# Fitting a nanobody around an arginine on a cysteine methyltransferase

An arginine sits in a surface loop of this bacterial cysteine methyltransferase, offering a binder both a positive charge and a long stem to lean on. Nearby helices add glutamates and small hydrophobic side chains.

Target sequence: MEDPREAVRAVAATIRPGQVMTYGEIAVETGLHPRQVGRHVAALEDIPWWRIVRADGTPATCHGGTAPSLLAQEHVPFRGRRVDLRALASTPDPGRSPGGTA

Starting nanobody: QVKLEESGGGLVQAGGSLRLSCAASGSPISRFNVGWFRQAPGKEREFVADIQRIRGYTYYADSVKGRFTIYRDNYKNTVYLQMNSLKPEDTAVYYCNAFNIRLLVHYWGQGTQVTVSS

Predicted structure:
């Protein structure tokens, strides 16, 4: 019953400034093939498309190639021309077993 | 379907600290984007912080940035909000929200009162 384009819109809408998701991550969340996600992202006008990157961190090339500057304004870390996805792993999550006190 | 129970609220003096807990039952908390919202009397509910399912990204309202920390303990099936350097303007009922992205459904807890006195 779920509209695939609306599912992509909903997941993309959760990406906050300074964050990114890969097309593969959106594919997992929506149950779509990554190629389908790419087509829907390209068709959607009202999503943070610049926050969606390839698995290697390569920014989108649509919209005149403006994604790198939009990401930089949001302080997204880069390694070369690619988003440094490893630097964006959660750092405040303790990731540890019970007894977290803070 | 998930049920959320907030706890850890109370009365504290300005400058003090509290830790709120949002304990989930009926489903793993890791399936959701989880956030904290608050509502003071006569005001609209406002966003405080959230933690994303993907990569554990955290995000904070400007008014709490640097003072509050959200984190998730999947073993305890609980999301926490550590609130430091509390101010009287932080006084509100705090609500936990779990958002199931796949179903586009929000689940809310019943809230816990936080009161910060000067």
């Amino acid at each position: 019953m779920e509209d695939p384009r609306e599912a992509v819109r909903a997941v993309a809408a959760t990406i906050r400034p300074g964050q990114v998701m890969t097309y593969g991550e959106i594919a997992v969340e929506t149950g779509l093939h990554p190629r389908q996600v790419g087509r829907h992202v390209a068709a959607l006008e009202d999503i943070p498309w610049w926050r969606i990157v390839r698995a290697d961190g390569t920014p989108a090339t649509c919209h005149g190639g403006t994604a790198p500057s939009l990401l930089a304004q949001e302080h997204v870390p880069f390694r070369g021309r690619r988003v440094d996805l490893r630097a964006l792993a959660s750092t405040p999550d303790p990731g540890r077993s019970p007894g977290g006190t803070a | 379907q998930v049920k959320l129970e907030e706890s850890g609220g109370g009365l504290v003096q300005a400058g003090g600290s509290l830790r709120l807990s949002c304990a989930a039952s009926g489903s793993p908390i890791s399936r959701f984007n989880v956030g904290w919202f608050r509502q003071a009397p006569g005001k609209e509910r406002e966003f405080v912080a959230d933690i994303q399912r993907i990569r554990g990204y955290t995000y904070y309202a400007d008014s709490v940035k640097g003072r509050f920390t959200i984190y998730r303990d999947n073993y305890k099936n609980t999301v926490y909000l550590q609130m430091n350097s509390l101010k009287p303007e932080d006084t509100a009922v705090y609500y936990c929200n779990a958002f199931n992205i796949r179903l586009l459904v929000h689940y809310w807890g019943q809230g816990t009162q936080v009161t910060v006195s000067s």

Every structure and binding effect here comes from computer prediction, and none has been measured. Residues are numbered sequentially along each chain, without an antibody numbering scheme.

The arginine is the target's R16. It starts out salt-bridged to binder D50, with binder F47 and Y59 resting against it. The rest of CDR2 reaches the target's E25, E29 and the loop around Q19, while CDR3 meets the helix bearing A10, V11 and T14. Each variant edits the best design so far, the incumbent, and is compared with it.

## 1. R53L and R102Y

Do R53L and R102Y make the binder stick better?

Result: No, predicted binding is much worse, and no reliable pose emerges. Leucine cannot keep the salt bridge from CDR2's R53 to the target's E29, a plausible cost. CDR3's R102 only grazes the target beforehand, but its edit may contribute too.

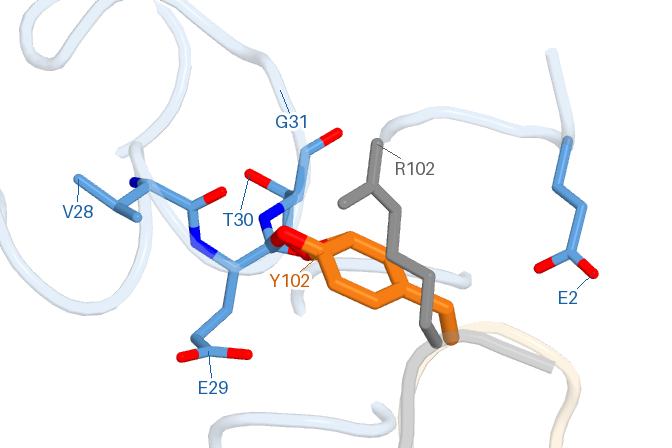
R102Y near target V28, E29, T30 and G31, with the old side chain gray, the new one orange and target residues blue. Dashes in these pictures mark polar contacts in a single prediction; only those that persist from model to model count as bonds in the text.

## 2. R53K and I101L

Which way do R53K and I101L move binding?

Result: Upward, in the prediction. Lysine keeps the positive charge and the salt bridge to the target's E29. As the pose shifts, CDR3's L101 stays on target V11 and trades T14 for E29, while binder F99 takes up T14. Either edit could be responsible, and both enter the incumbent.

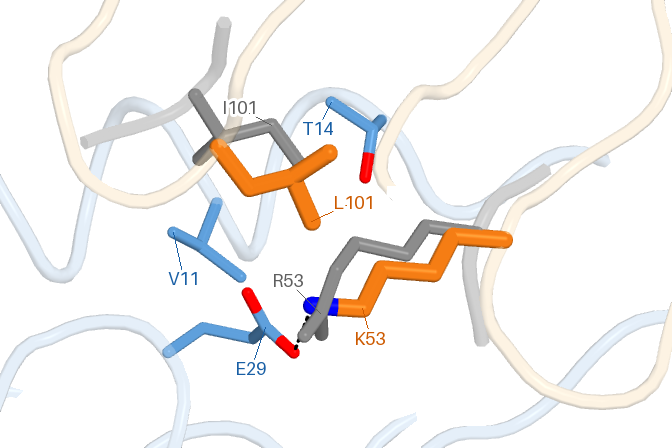
R53K and I101L with target V11, T14 and E29.

## 3. N33D and G56D

What follows from N33D and G56D?

Result: Decline, a steep one, with no dependable pose predicted. CDR1's N33 only brushes the target's T14, and CDR2's G56 has no stable contact, so lost contacts explain little. Added negative charge may suit this glutamate-bearing site poorly.

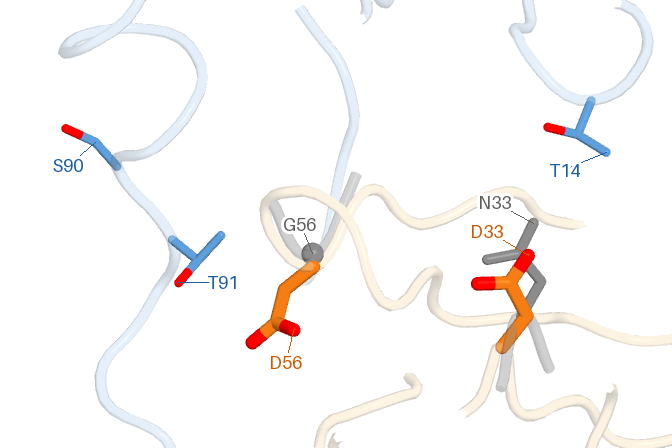
N33D and G56D with target T14, S90 and T91.

## 4. Y57D and T58L

Do Y57D and T58L in CDR2 tighten binding?

Result: No, the modelled binding is far weaker. Binder Y57 lies against the target's Q19, V20 and L88 and hydrogen-bonds to V20's backbone; aspartate keeps only Q19. In the shifted pose, L58's backbone bonds to Q19, and binder R55 picks up V20's backbone but leaves target L85. A carboxylate may be unwelcome beside this partly hydrophobic patch.

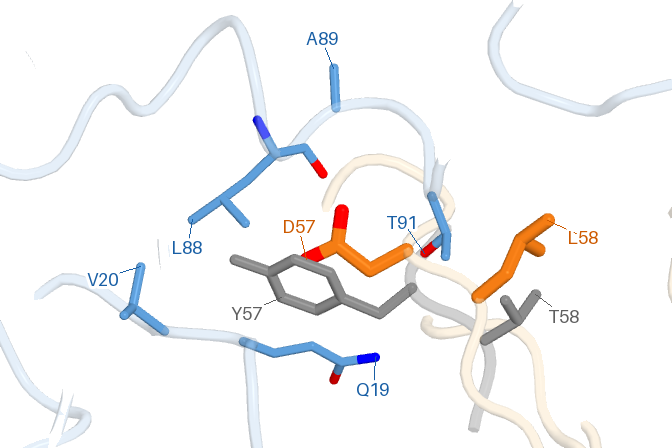
Y57D and T58L with target Q19, V20 and L88.

## 5. I54L and R55S

Where do I54L and R55S take binding?

Result: Sharply downward, by prediction, leaving no trustworthy pose. In the incumbent's CDR2, I54 rests on the target's M21 and E25, while R55 pairs with E25 and leans on L85. Serine has neither arginine's charge nor its reach, which probably matters, though leucine's different branching could also hurt.

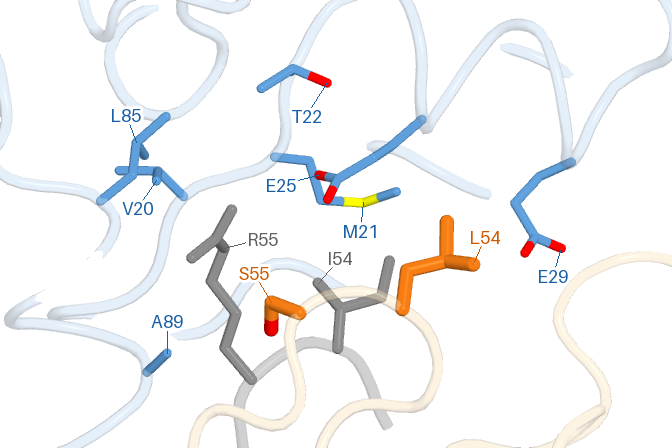
I54L and R55S with target M21, E25 and L85.

## 6. K53G and F99N

What verdict sums up K53G and F99N?

Result: Decline, and the predicted drop is large. Glycine removes the charge facing the target's E29, and asparagine replaces the CDR3 ring covering T14. With no convincing pose, the two losses cannot be separated.

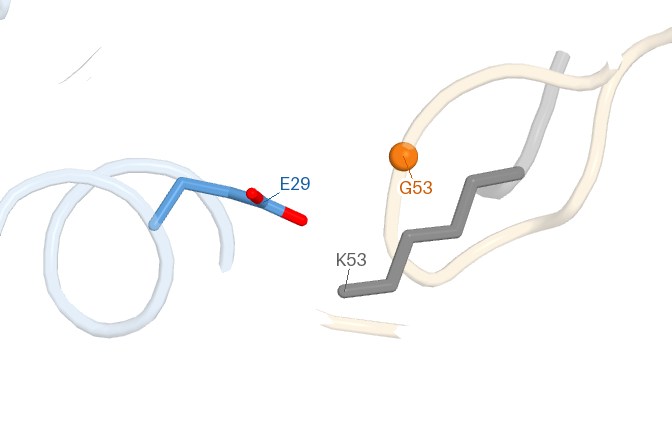
K53G beside target E29.

## 7. R55K and F99Y

Do R55K and F99Y improve the grip?

Result: No, it is predicted to be much poorer, and the pose is uncertain. Lysine keeps the charge facing the target's E25 but lacks arginine's flat tip, which can donate several hydrogen bonds. Tyrosine adds a hydroxyl to the ring on target T14. Either conservative swap might spoil a close fit.

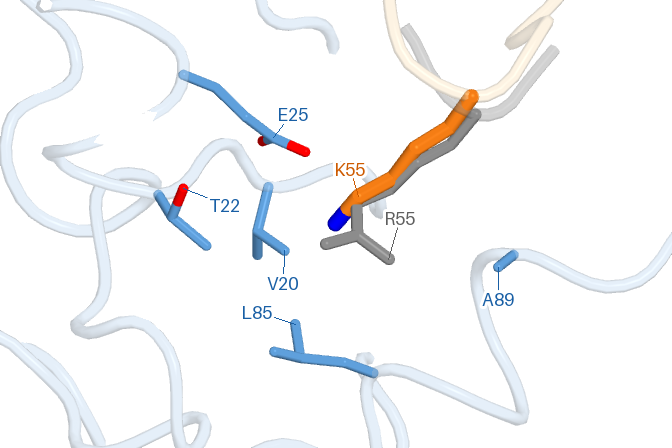
R55K with target V20, E25 and L85.

## 8. Y57P and L103H

In what direction do Y57P and L103H push binding?

Result: Far downward, as computed. Proline keeps only the target's Q19, giving up V20 and L88, and may constrain CDR2 awkwardly. Binder R55 moves from target L85 to A89 and V20's backbone, and binder K53 stops packing against E29. CDR3's position 103 has no lasting contact before or after.

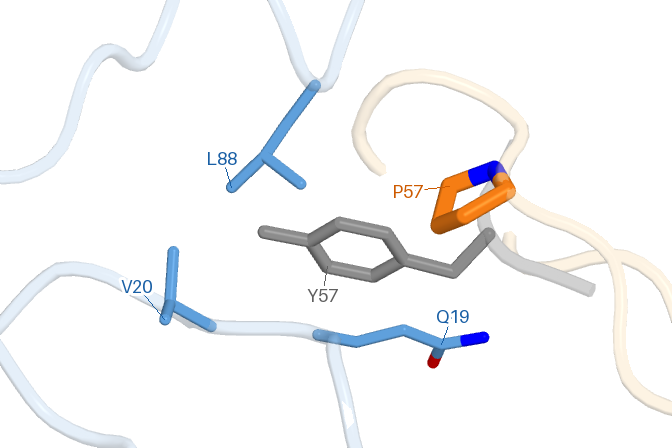
Y57P with target Q19, V20 and L88.

## 9. K53N and Y59L

How would one word describe K53N and Y59L?

Result: Decline, predicted to be severe, without a credible pose. Neutral asparagine cannot form a salt bridge with the target's E29. Leucine lacks the flat face that CDR2's Y59 lays on target R16 and P17. Both losses probably count.

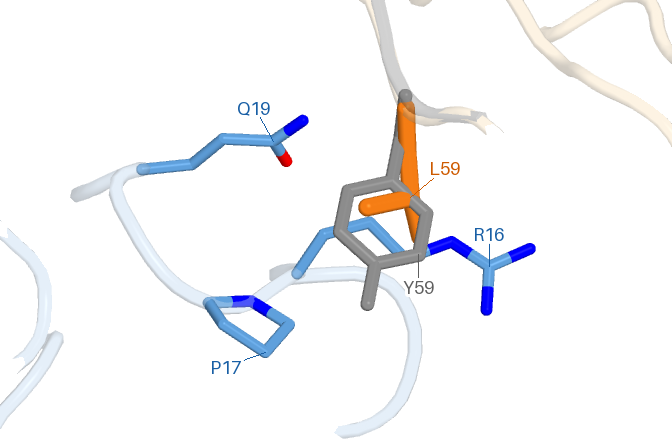
Y59L, overlaid on the incumbent's pose, with target R16, P17 and Q19.

## 10. R102T and L103R

Do R102T and L103R in CDR3 help the binder hold on?

Result: Yes, predicted binding improves. Binder R102 hydrogen-bonds to the backbone of target V28, whereas the shorter threonine bonds to both the side chain and backbone of E29. R103 finds no steady partner. The pose shifts, and binder R55 leaves target L85 for A89 and V20's backbone. Threonine's bonds are a likely explanation, though not an isolated one. Both edits carry forward.

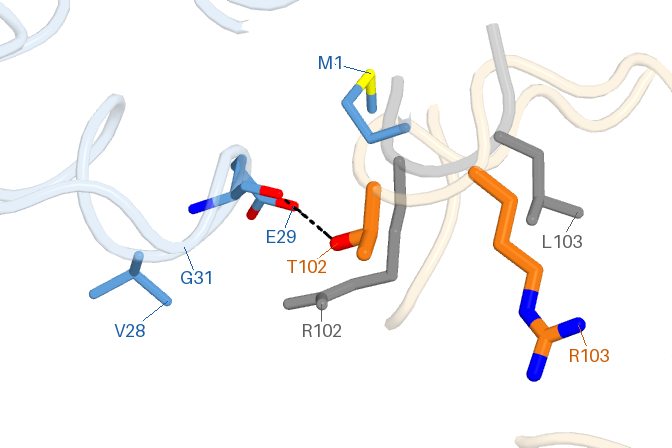
R102T and L103R with target M1, V28, E29 and G31.

## 11. Y59W and F99Y

Which way does binding go with Y59W and F99Y?

Result: Steeply downward, in the model. Tryptophan still covers the target's R16 and P17, but Y99 loses T14. As the pose moves, binder F47 leaves R16 and binder T102 loses its bonds to target E29. The larger side chains may unseat their neighbors.

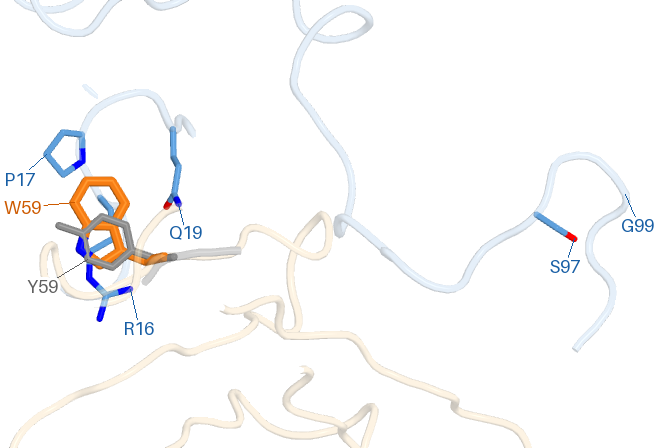
Y59W with target R16, P17 and Q19.

## 12. Y59W and L101I

What do Y59W and L101I do to binding?

Result: Decline, large in the prediction. Both positions keep their target partners, R16 and P17 for W59 and E29 for I101. Yet the pose shifts, binder R55 loses V20's backbone, and binder F99 leaves T14. Preserving local contacts does not seem to guarantee the wider fit.

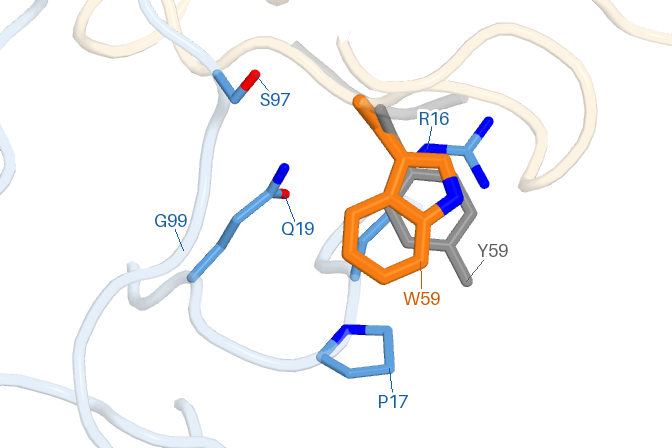
Y59W alongside target R16, P17 and Q19.

## 13. N33A and K53R

Do N33A and K53R strengthen binding?

Result: No, it is expected to be much weaker. Arginine keeps the salt bridge to the target's E29, and alanine gives up only a faint touch on T14. The pose changes: binder I54 gains E29, T102 loses a bond to it, and R55 returns from target V20 and A89 to L85. These exchanges do not clearly explain so large a drop.

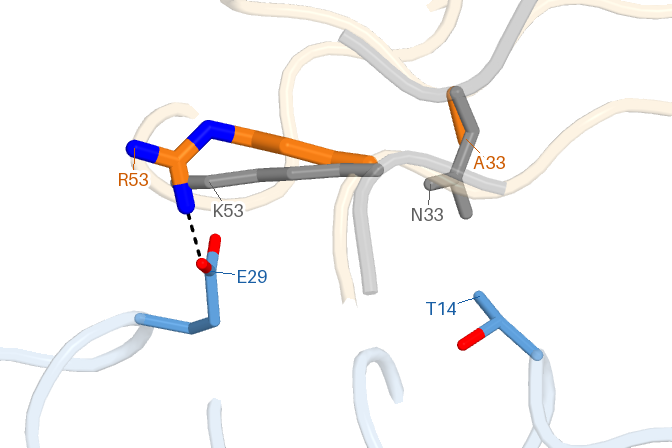
N33A and K53R with target T14 and E29.

## 14. Y57K and L104F

Where do Y57K and L104F send binding?

Result: Far downward, with no reliable pose predicted. Lysine puts a charge where binder Y57 meets the target's V20 and L88. Phenylalanine may be too bulky where CDR3's L104 sits on target M1 and A10.

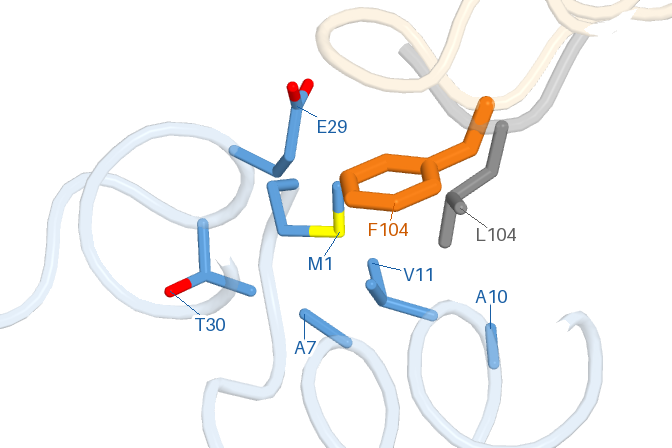
L104F, overlaid on the incumbent's pose, with target M1, A7, A10 and V11.

## 15. T58Q and F99Y

What verdict fits T58Q and F99Y?

Result: Decline, computed to be large. Position 58 trades a light touch on the target's Q19 for packing on P92. Y99 again misses target T14, which binder L101 takes over. In the shifted pose, binder F47 leaves R16, Y59 leaves P17, and T102 loses a bond to E29. The recurring hydroxyl at 99 is a suspect, though never tested alone.

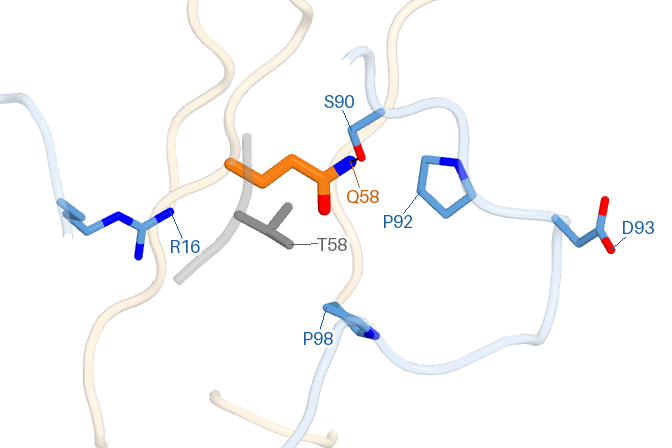
T58Q with target R16, S90 and P92.

## 16. G56S and Y59G

Do G56S and Y59G make for a better binder?

Result: No, predicted binding falls a long way. S56 just grazes the target's S90, while G59 hardly reaches R16 and loses P17. The pose shifts, taking binder F47 off R16 and F99 off T14. The missing tyrosine ring is the likelier cause.

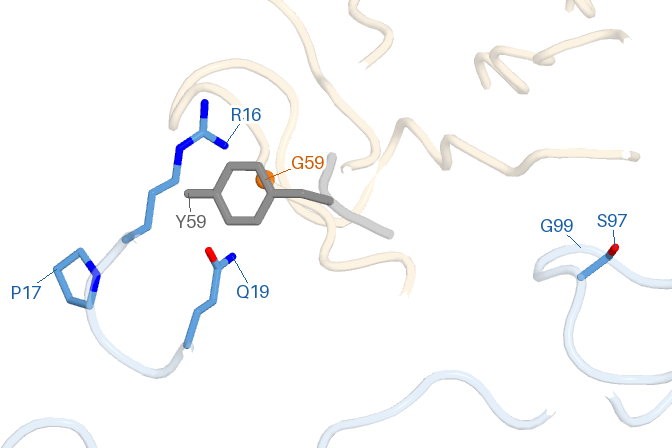
Y59G with target R16, P17 and Q19.

## 17. Y57G and T58S

In what direction do Y57G and T58S move binding?

Result: Upward, as predicted. Glycine gives up tyrosine's contacts with the target's V20 and L88, but the backbones of G57 and S58 both hydrogen-bond to Q19. The pose shifts, and binder T102 loses its bond to E29's backbone. Small, flexible residues may let CDR2 settle against Q19 in a way that aspartate, proline or lysine at 57 does not. Both edits are kept.

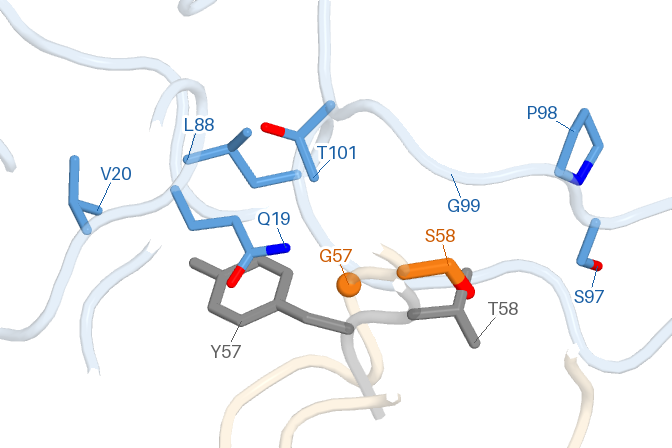
Y57G and T58S with target Q19, V20 and L88.

## What this target wants

The best design is variant 17, which carries R53K, Y57G, T58S, I101L, R102T and L103R. Its predicted binding is far better than the start's, and its interface is modelled with confidence.

Final sequence: QVKLEESGGGLVQAGGSLRLSCAASGSPISRFNVGWFRQAPGKEREFVADIQKIRGGSYYADSVKGRFTIYRDNYKNTVYLQMNSLKPEDTAVYYCNAFNLTRLVHYWGQGTQVTVSS

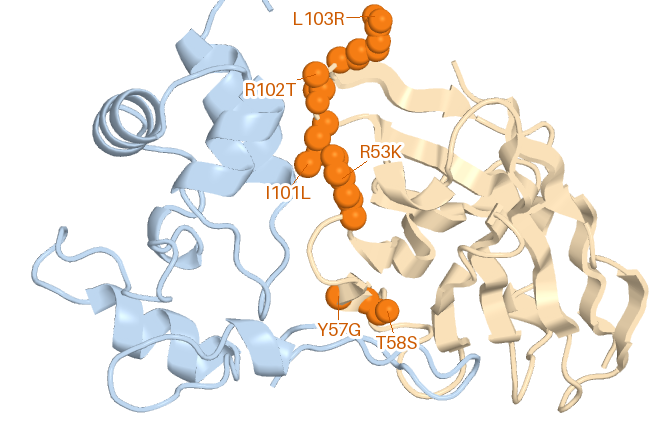
The final complex, with the target pale blue, the binder pale orange and side chains that differ from the start as orange spheres.

The predictions favor matching the target's charges. Binder D50 pairs with R16, flanked by the rings of F47 and Y59, and K53 pairs with E29. Binder R55 pairs with E25 while also meeting V20, L88, A89 and S90. Of these positions, 47 and 50 are never varied, nor is Q52, which bonds to the backbone of target T14.

They also favor small residues at binder 57 and 58, whose backbones meet the target's Q19. In CDR3, they favor phenylalanine at 99 on T14, leucine at 101 and a short hydrogen-bonding threonine at 102 on E29, and leucine at 104 on M1 and A10.

The changes to avoid, by prediction, are neutralizing 53, replacing R55, Y59 or F99 even with close relatives, and putting a charge or proline at 57. Because every edit comes with a partner, each of these preferences remains an inference.